# Reading a Nanobody Interface, One Replacement at a Time

The surface this binder covers is a mix: greasy patches of alanine, leucine and valine on the target's helices, broken up by arginines that offer positive charge and hydrogen bonds. The target is a nucleotidyltransferase domain-containing protein from Azospirillaceae, and the binder is a nanobody. Every structure and every outcome below comes from a computer model's prediction, not from an experiment, so whether any of these designs really binds is unknown.

Target sequence: MSWAPDHLPPVTVAARARRREAVVASLREALAHRRPAGVREVVLFGSWARGTFDGRSDIDLLVVTDDDGIAFDVRGLPDAERIDAVVIPAARLAGFLANGHTFYRTAVADGVRIYPSAPHLRGPV

Starting nanobody: QVQLQESGGGLVQPGGSLRLSCAASGSISSKNFMGWYRQPPGKQREWVATIINPDMILYADSVKGRFAISRDNAKNTVYLQMNDLKPEDTAVYYCNAINLDTSSWGQGTQVTVSS

Predicted starting complex, target first:
């Protein structure tokens, strides 16, 4: 059956969940240590965020920056060879979200923030 | 379709505070992104803040550290706490709700910061 079955076997679901937790934890720790300059947030999205990845799936990261031209270097991060980073300034992301850009809306809707681990400034509630 | 109504605007002195509310009616979920935009007199509408979820919040540089966006899903309400207000914060503030297919906008609430 090539079209989307609704269920995976329970053992496969559990194994993916454990692998996802391990990868997310490793990335969170590495990014918290690195504190990449000019990077506001890093968000895991795509199949790894949803838990639907397979052995060929890239680890998709949305890297939200202060400004244009801020680089994000994946070297030295856990699983770096599988990382696909999309780098975008915060103001540009907000504009794409407001203007109906399907890619960015989908990415943030399923996204899991992995950096920072503590809020920088959220202000009083 | 979501209907949005802003409230809490008014006249305030520089250095003062206001809390804007955006009440949503209709079918809205925690998966909708909520945001605030403002239109200063004679200028184009500009982005202020977006809340995607409690852990993913974005602010424009001009308000970072002074404004705080928050969301109460039980009340279908989004808030903008505005502290240390400046004359350049004077604008009509618009609430915005975004899902994958559509954007909804409120009618706006006037904020005036003047001595």
């Amino acid at each position: 059956m090539s079209w989307a079955p609704d269920h995976l076997p329970p053992v496969t679901v559990a194994a993916r969940a454990r692998r996802r937790e391990a990868v997310v934890a490793s990335l969170r720790e590495a990014l918290a240590h690195r504190r990449p300059a000019g990077v506001r947030e890093v968000v895991l999205f795509g199949s790894w965020a949803r838990g639907t990845f397979d052995g060929r799936s890239d680890i998709d990261l949305l890297v939200v920056t202060d400004d244009d031209g801020i680089a994000f270097d994946v070297r030295g991060l856990p699983d770096a060879e599988r990382i696909d980073a999309v780098v975008i300034p915060a103001a540009r992301l907000a504009g794409f979200l407001a203007n109906g850009h399907t890619f960015y809306r989908t990415a943030v809707a399923d996204g899991v923030r992995i950096y920072p681990s503590a809020p920088h400034l959220r202000g009083p509630v | 379709q979501v209907q949005l109504q802003e409230s809490g605007g008014g006249l305030v002195q520089p250095g003062g505070s206001l809390r804007l509310s955006c009440a949503a009616s209709g079918s809205i979920s925690s998966k909708n992104f909520m945001g605030w935009y403002r239109q200063p007199p004679g200028k184009q509408r500009e982005w202020v803040a977006t809340i995607i979820n409690p852990d993913m919040i974005l602010y424009a540089d001009s308000v970072k550290g002074r404004f705080a966006i928050s969301r109460d899903n039980a009340k279908n309400t989004v808030y903008l706490q505005m502290n240390d207000l400046k004359p350049e914060d004077t604008a009509v503030y618009y609430c915005n709700a975004i899902n994958l297919d559509t954007s909804s906008w409120g009618q706006g609430t006037q904020v005036t910061v003047s001595s």

Residues are numbered sequentially along each chain, not by an antibody scheme. In the starting model, the nanobody's F33, in CDR1, lies against target L97, R105, V108 and A109. W47, from the framework, covers target A90, A91 and A94. In CDR2, I52 and M56 rest on target V108, and L58 on L93. The CDR3 residues N99, L100 and T102 hold target R105 through their backbones, while D61 forms a salt bridge with target R40. Each variant below is compared with the working design, meaning the best one so far.

## F33W + L58Y

True or false: replacing F33 with tryptophan and L58 with tyrosine would boost the binder's affinity for the target?

False; predicted affinity goes down, by a large margin, and the working design stays as it was. F33 had covered target L97, R105, V108 and A109, and L58 had rested on L93. Neither new side chain gets a reliable placement. Both are bulkier, so crowding is a plausible cause, but the pair can't be separated.

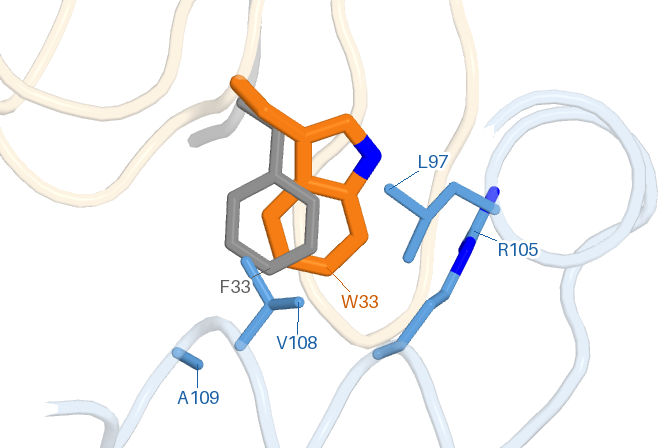
Close-up of F33W, with the old side chain in gray, the new one in orange and target residues L97, R105, V108 and A109 in blue. Only one of the repeated predictions is pictured each time, with dashes for its possible hydrogen bonds; only those that persist from model to model count as bonds in the text.

## I52N + D55E

Can you explain how I52N + D55E changes binding to the target?

It is predicted to erode binding badly, so neither replacement is kept. I52 had nestled against target V108, and D55 had bonded to R113 through its backbone. The variant has no dependable pose to compare. Asparagine is polar where isoleucine was greasy, which probably suits V108 poorly, though D55E changed at the same time.

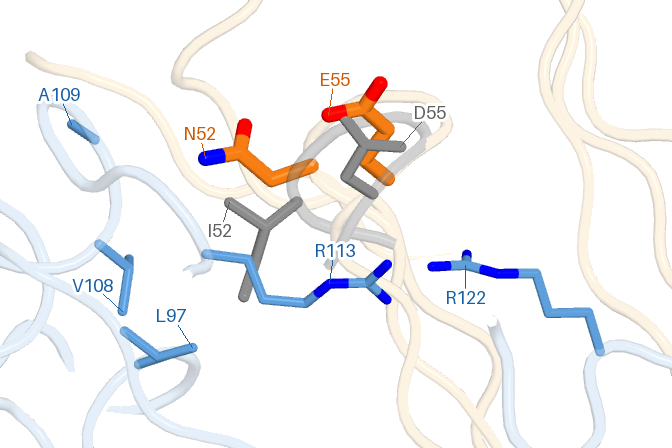
Close-up of I52N and D55E laid onto the earlier design's pose, with target residues L97, V108, A109, R113 and R122.

## T50Y + P54Y

Does placing tyrosine at both 50 and 54 improve binding, or is it a liability?

Neither; the prediction is neutral, and the working design is unchanged. Y50 now rests on target L97, where T50 only grazed A94. Position 54 has no lasting contact before or after. Meanwhile, the binder's S103 loses its side-chain hydrogen bond to the backbone of target A98. The gain and the loss may simply offset each other.

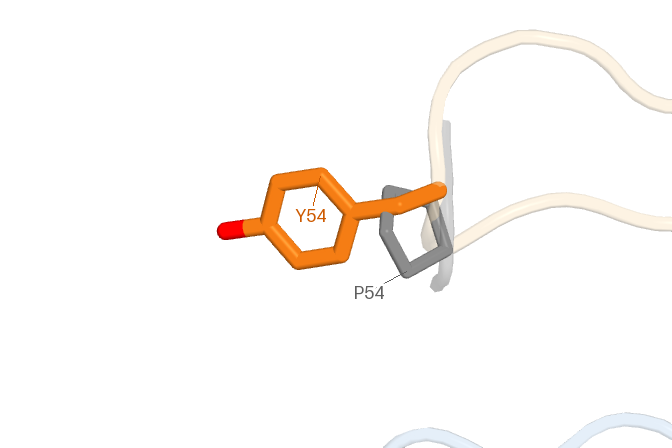
Close-up of P54Y, with no target residue close enough to be drawn.

## M56N + I57N

How is the favourability of binding affected when M56 and I57 both become asparagine?

It is predicted to go down sharply, and both replacements are dropped. M56 had leaned on target V43 and V108, while I57 only brushed E41 and R122. No trustworthy pose emerges for the variant. Trading two greasy side chains for polar ones likely weakens the hold on the valines, but which replacement matters more is unresolved.

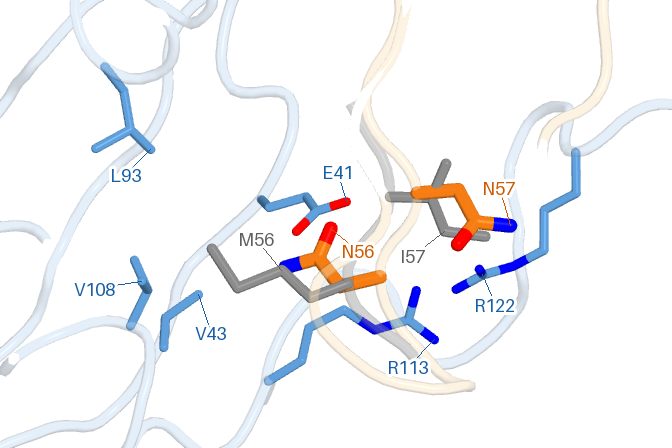
Close-up of M56N and I57N laid onto the earlier design's pose, with target residues E41, V43, L93, V108, R113 and R122.

## I57L + N99S

True or false: I57L + N99S would raise the binder's affinity?

False; predicted affinity stays level, and the working design stands. L57 still only skims target E41, and S99 keeps the backbone hydrogen bond to R105. Since that bond comes from the binder's backbone, changing the side chain need not disturb it. M56 does lose its contact with target V108, without a visible cost in the prediction.

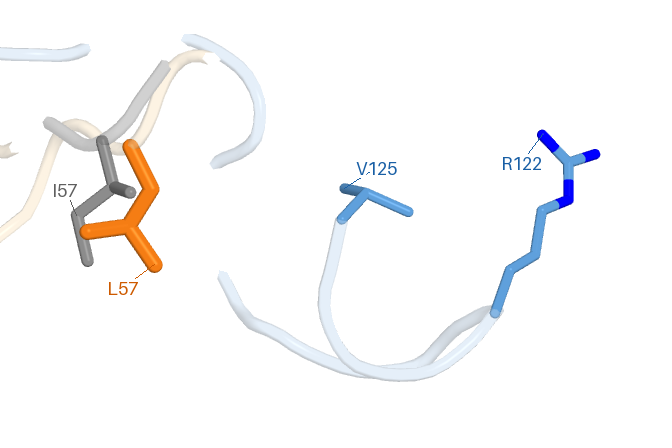
Close-up of I57L, with target residues R122 and V125.

## I98V

What does I98V do to binding?

It boosts predicted binding, by a clear margin, and V98 joins the working design. I98 had touched target L97, A98 and R105; V98 keeps L97 and R105 but gives up A98. The binder's Y37 now covers A98 instead. Valine is one carbon smaller, which may leave Y37 the room to do so.

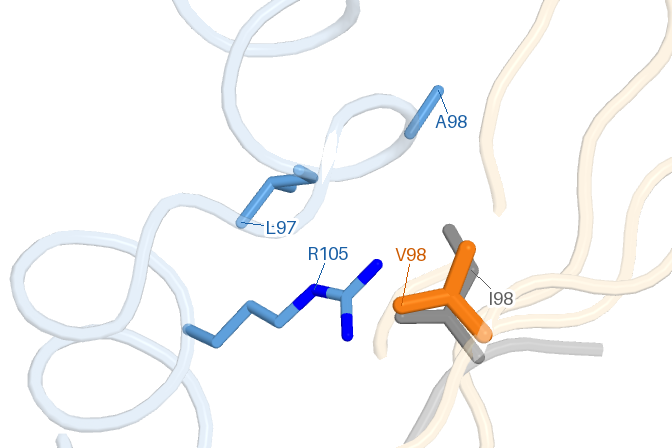
Close-up of I98V, with target residues L97, A98 and R105.

## I57L + N99S, now alongside V98

With V98 in place, does the same pair improve binding, or is it a liability?

Neither; it is again predicted to be neutral, and the pair is not carried forward. Leucine at 57 skims target E41 just as isoleucine did, and residue 99 still bonds to R105 through its backbone. With contacts this similar, a level result is unsurprising.

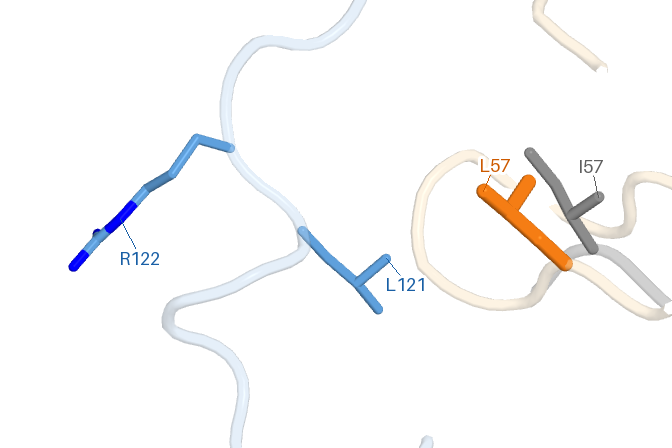
Close-up of I57L, with target residues L121 and R122.

## L58R + S103F

How do L58R and S103F together affect the favourability of binding?

It is predicted to drop steeply, so the working design keeps L58 and S103. L58 had light contact with target E41, V64, A90 and L93, and S103's side chain had bonded to the backbone of A98. The variant's own contacts can't be read with confidence. Arginine brings charge to a partly greasy spot, and phenylalanine cannot make serine's side-chain hydrogen bond; either could hurt.

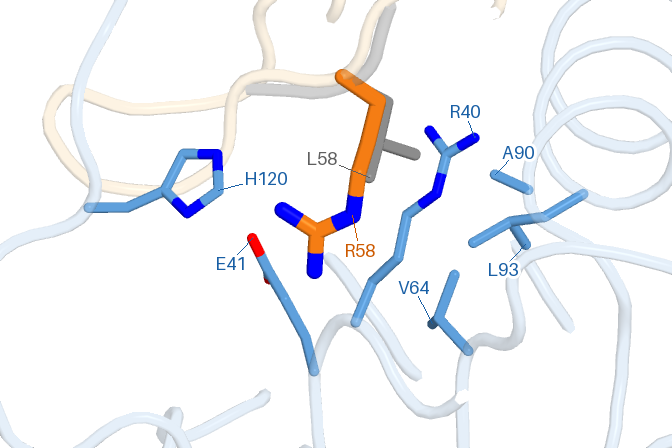
Close-up of L58R laid onto the earlier design's pose, with target residues R40, E41, V64, A90, L93 and H120.

## P54A + T102Q

True or false: P54A + T102Q would strengthen the binder's grip?

False; predicted affinity holds level, and neither replacement is adopted. Position 54 remains without a steady partner. Q102 loses the backbone hydrogen bond that T102 made to target R105, keeping only a glancing contact. Other CDR3 residues also hold R105, which may be why the loss goes unpunished.

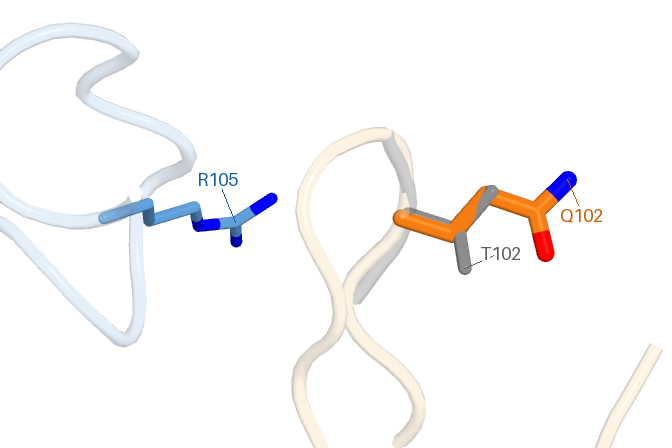
Close-up of T102Q, with target residue R105.

## N99S

Now N99S by itself: how would you sum up its effect on binding?

It is predicted to leave binding as is, and N99 stays in the working design. The backbone hydrogen bond to target R105 survives the replacement. This suggests that the side chain at 99 matters little, at least between asparagine and serine.

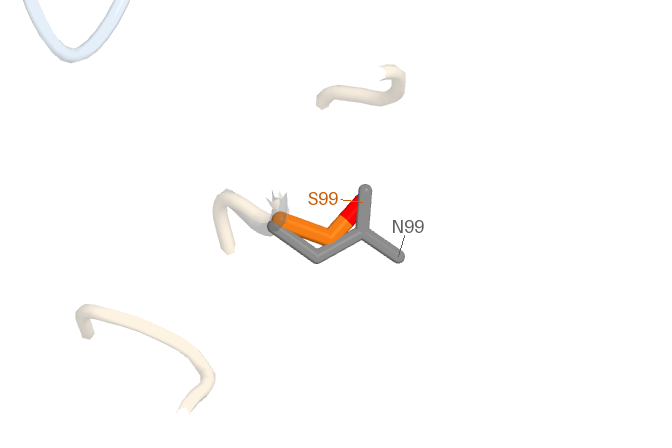
Close-up of N99S, with no target residue close enough to be drawn.

## L58I + Y59F

Does L58I + Y59F improve binding, or is it a liability?

It's a liability, and a large one by prediction; both residues revert. L58 had lightly touched target E41, V64, A90 and L93, while Y59 had bonded to R40 through its backbone. The variant lacks a reliable pose. Isoleucine is as greasy as leucine, and phenylalanine has the same backbone as tyrosine, so the contacts don't explain the size of this fall.

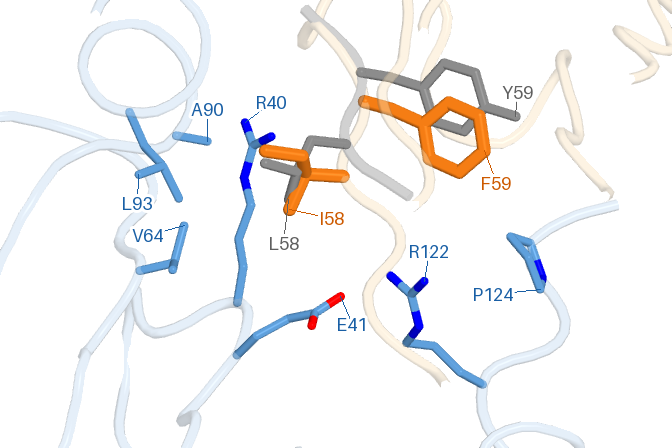
Close-up of L58I and Y59F, with target residues R40, E41, V64, A90, L93, R122 and P124.

## N32V + F33A

How is the favourability of binding affected by N32V + F33A?

It is predicted to go up by a large margin, and both replacements enter the working design beside V98. N32 had no steady contact; V32 lightly meets target R105, V108 and A109. A33 retains only a light touch on L97. Elsewhere, the binder's D55 forms a salt bridge with target R113, and L58 settles on V64. The smaller residue at 33 may let the loops sit better, but the two replacements share the credit.

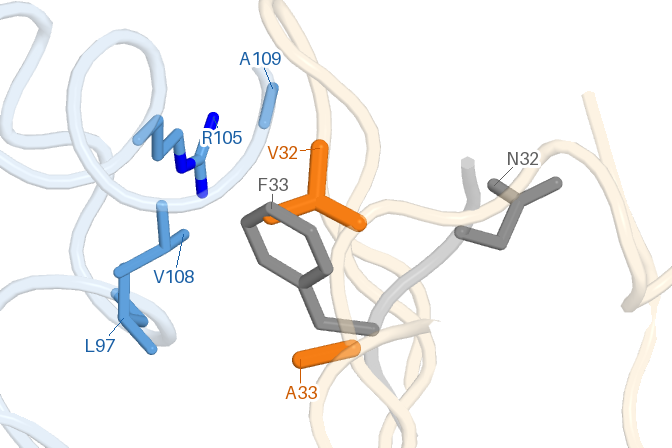
Close-up of N32V and F33A, with target residues L97, R105, V108 and A109.

## N53S

True or false: N53S would boost the binder's affinity for the target?

False; predicted affinity falls heavily, and N53 is retained. N53 had only grazed target V108, and S53 touches nothing steadily. The larger changes are nearby: D55 loses its salt bridge with target R113, and M56 its contact with E41. Asparagine may help this loop hold its shape, though that is an inference.

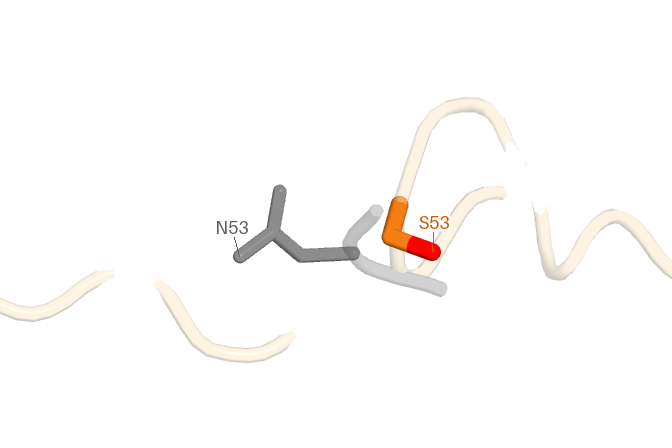
Close-up of N53S, with no target residue close enough to be drawn.

## D55E + L100Q

How does D55E + L100Q change binding?

It is expected to weaken it, plainly though not drastically, and the working design is untouched. E55 has no steady contact where D55 had a salt bridge with target R113. Q100 keeps the backbone bond to R105 and gains a hydrogen bond to T106, but loses L100's packing against R105. That lost packing may outweigh the new bond, although both positions changed.

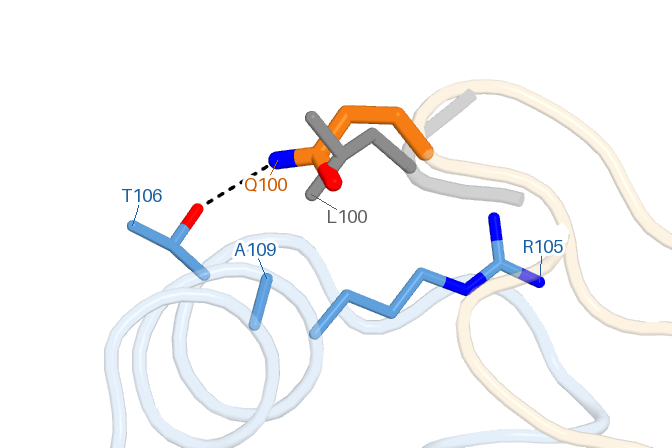
Close-up of L100Q, with target residues R105, T106 and A109.

## I57L + D101S

Would I57L + D101S improve binding, or be a liability?

Neither; the prediction is neutral, and the pair is set aside. Residue 57 still grazes target E41, and residue 101 still grazes R105. Contacts this light probably leave little to gain or lose.

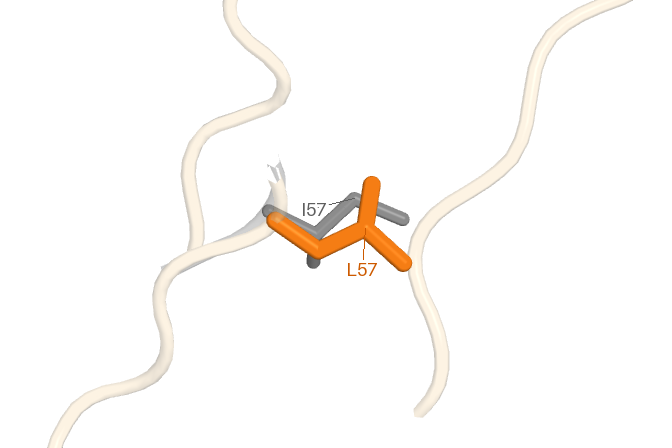
Close-up of I57L, with no target residue close enough to be drawn.

## D55E

And D55E alone: how does it affect the favourability of binding?

By prediction, it is unaffected, and D55 remains. The salt bridge with target R113 fades to a light touch, but glutamate keeps the negative charge, which may preserve some attraction. As D55E is neutral here, the earlier loss alongside L100Q points towards L100Q, or the combination.

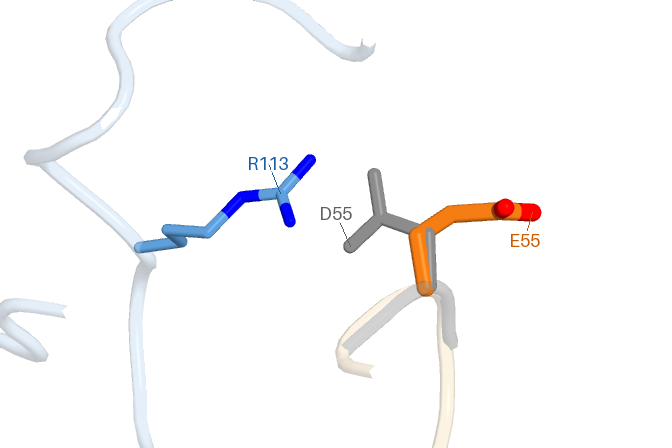
Close-up of D55E, with target residue R113.

## The design that comes out ahead

The best design overall carries N32V, F33A and I98V. It is predicted to bind far better than the start, and its modelled interface deserves moderate confidence.

Final nanobody: QVQLQESGGGLVQPGGSLRLSCAASGSISSKVAMGWYRQPPGKQREWVATIINPDMILYADSVKGRFAISRDNAKNTVYLQMNDLKPEDTAVYYCNAVNLDTSSWGQGTQVTVSS

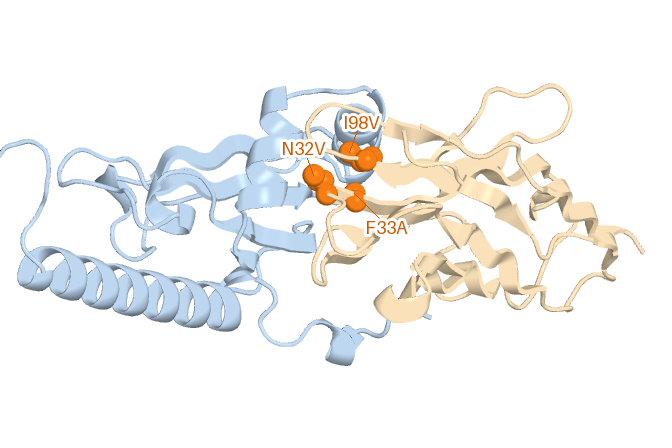
The whole final complex, with the target in pale blue, the binder in pale orange and the side chains that differ from the start as orange spheres.

## What this target wants from a binder

The predictions favor small, greasy side chains where the binder meets the target's helices around L97, R105 and V108: valine at 98, and valine at 32 paired with alanine at 33. Tryptophan at 33 appears only in a losing pair.

In CDR2, they favor keeping I52, M56 and L58. Asparagine at 52 or 56, and tyrosine, arginine or isoleucine at 58, all came with large predicted losses, but always beside another replacement. N53 has firmer support, since changing it alone was costly. Position 55 wants a negative charge facing target R113, and aspartate and glutamate score alike when tested alone.

In CDR3, target R105 is held largely by the binder's backbone, so position 99 accepts serine. Leucine at 100 and serine at 103 look worth keeping, with the same doubt about paired changes. Positions 50, 54, 57, 101 and 102 tolerated the replacements tried, so they offer freedom rather than grip.

What to avoid, then, is bulk at 33, polar or charged groups in the greasy CDR2 contacts, and casual changes at 53.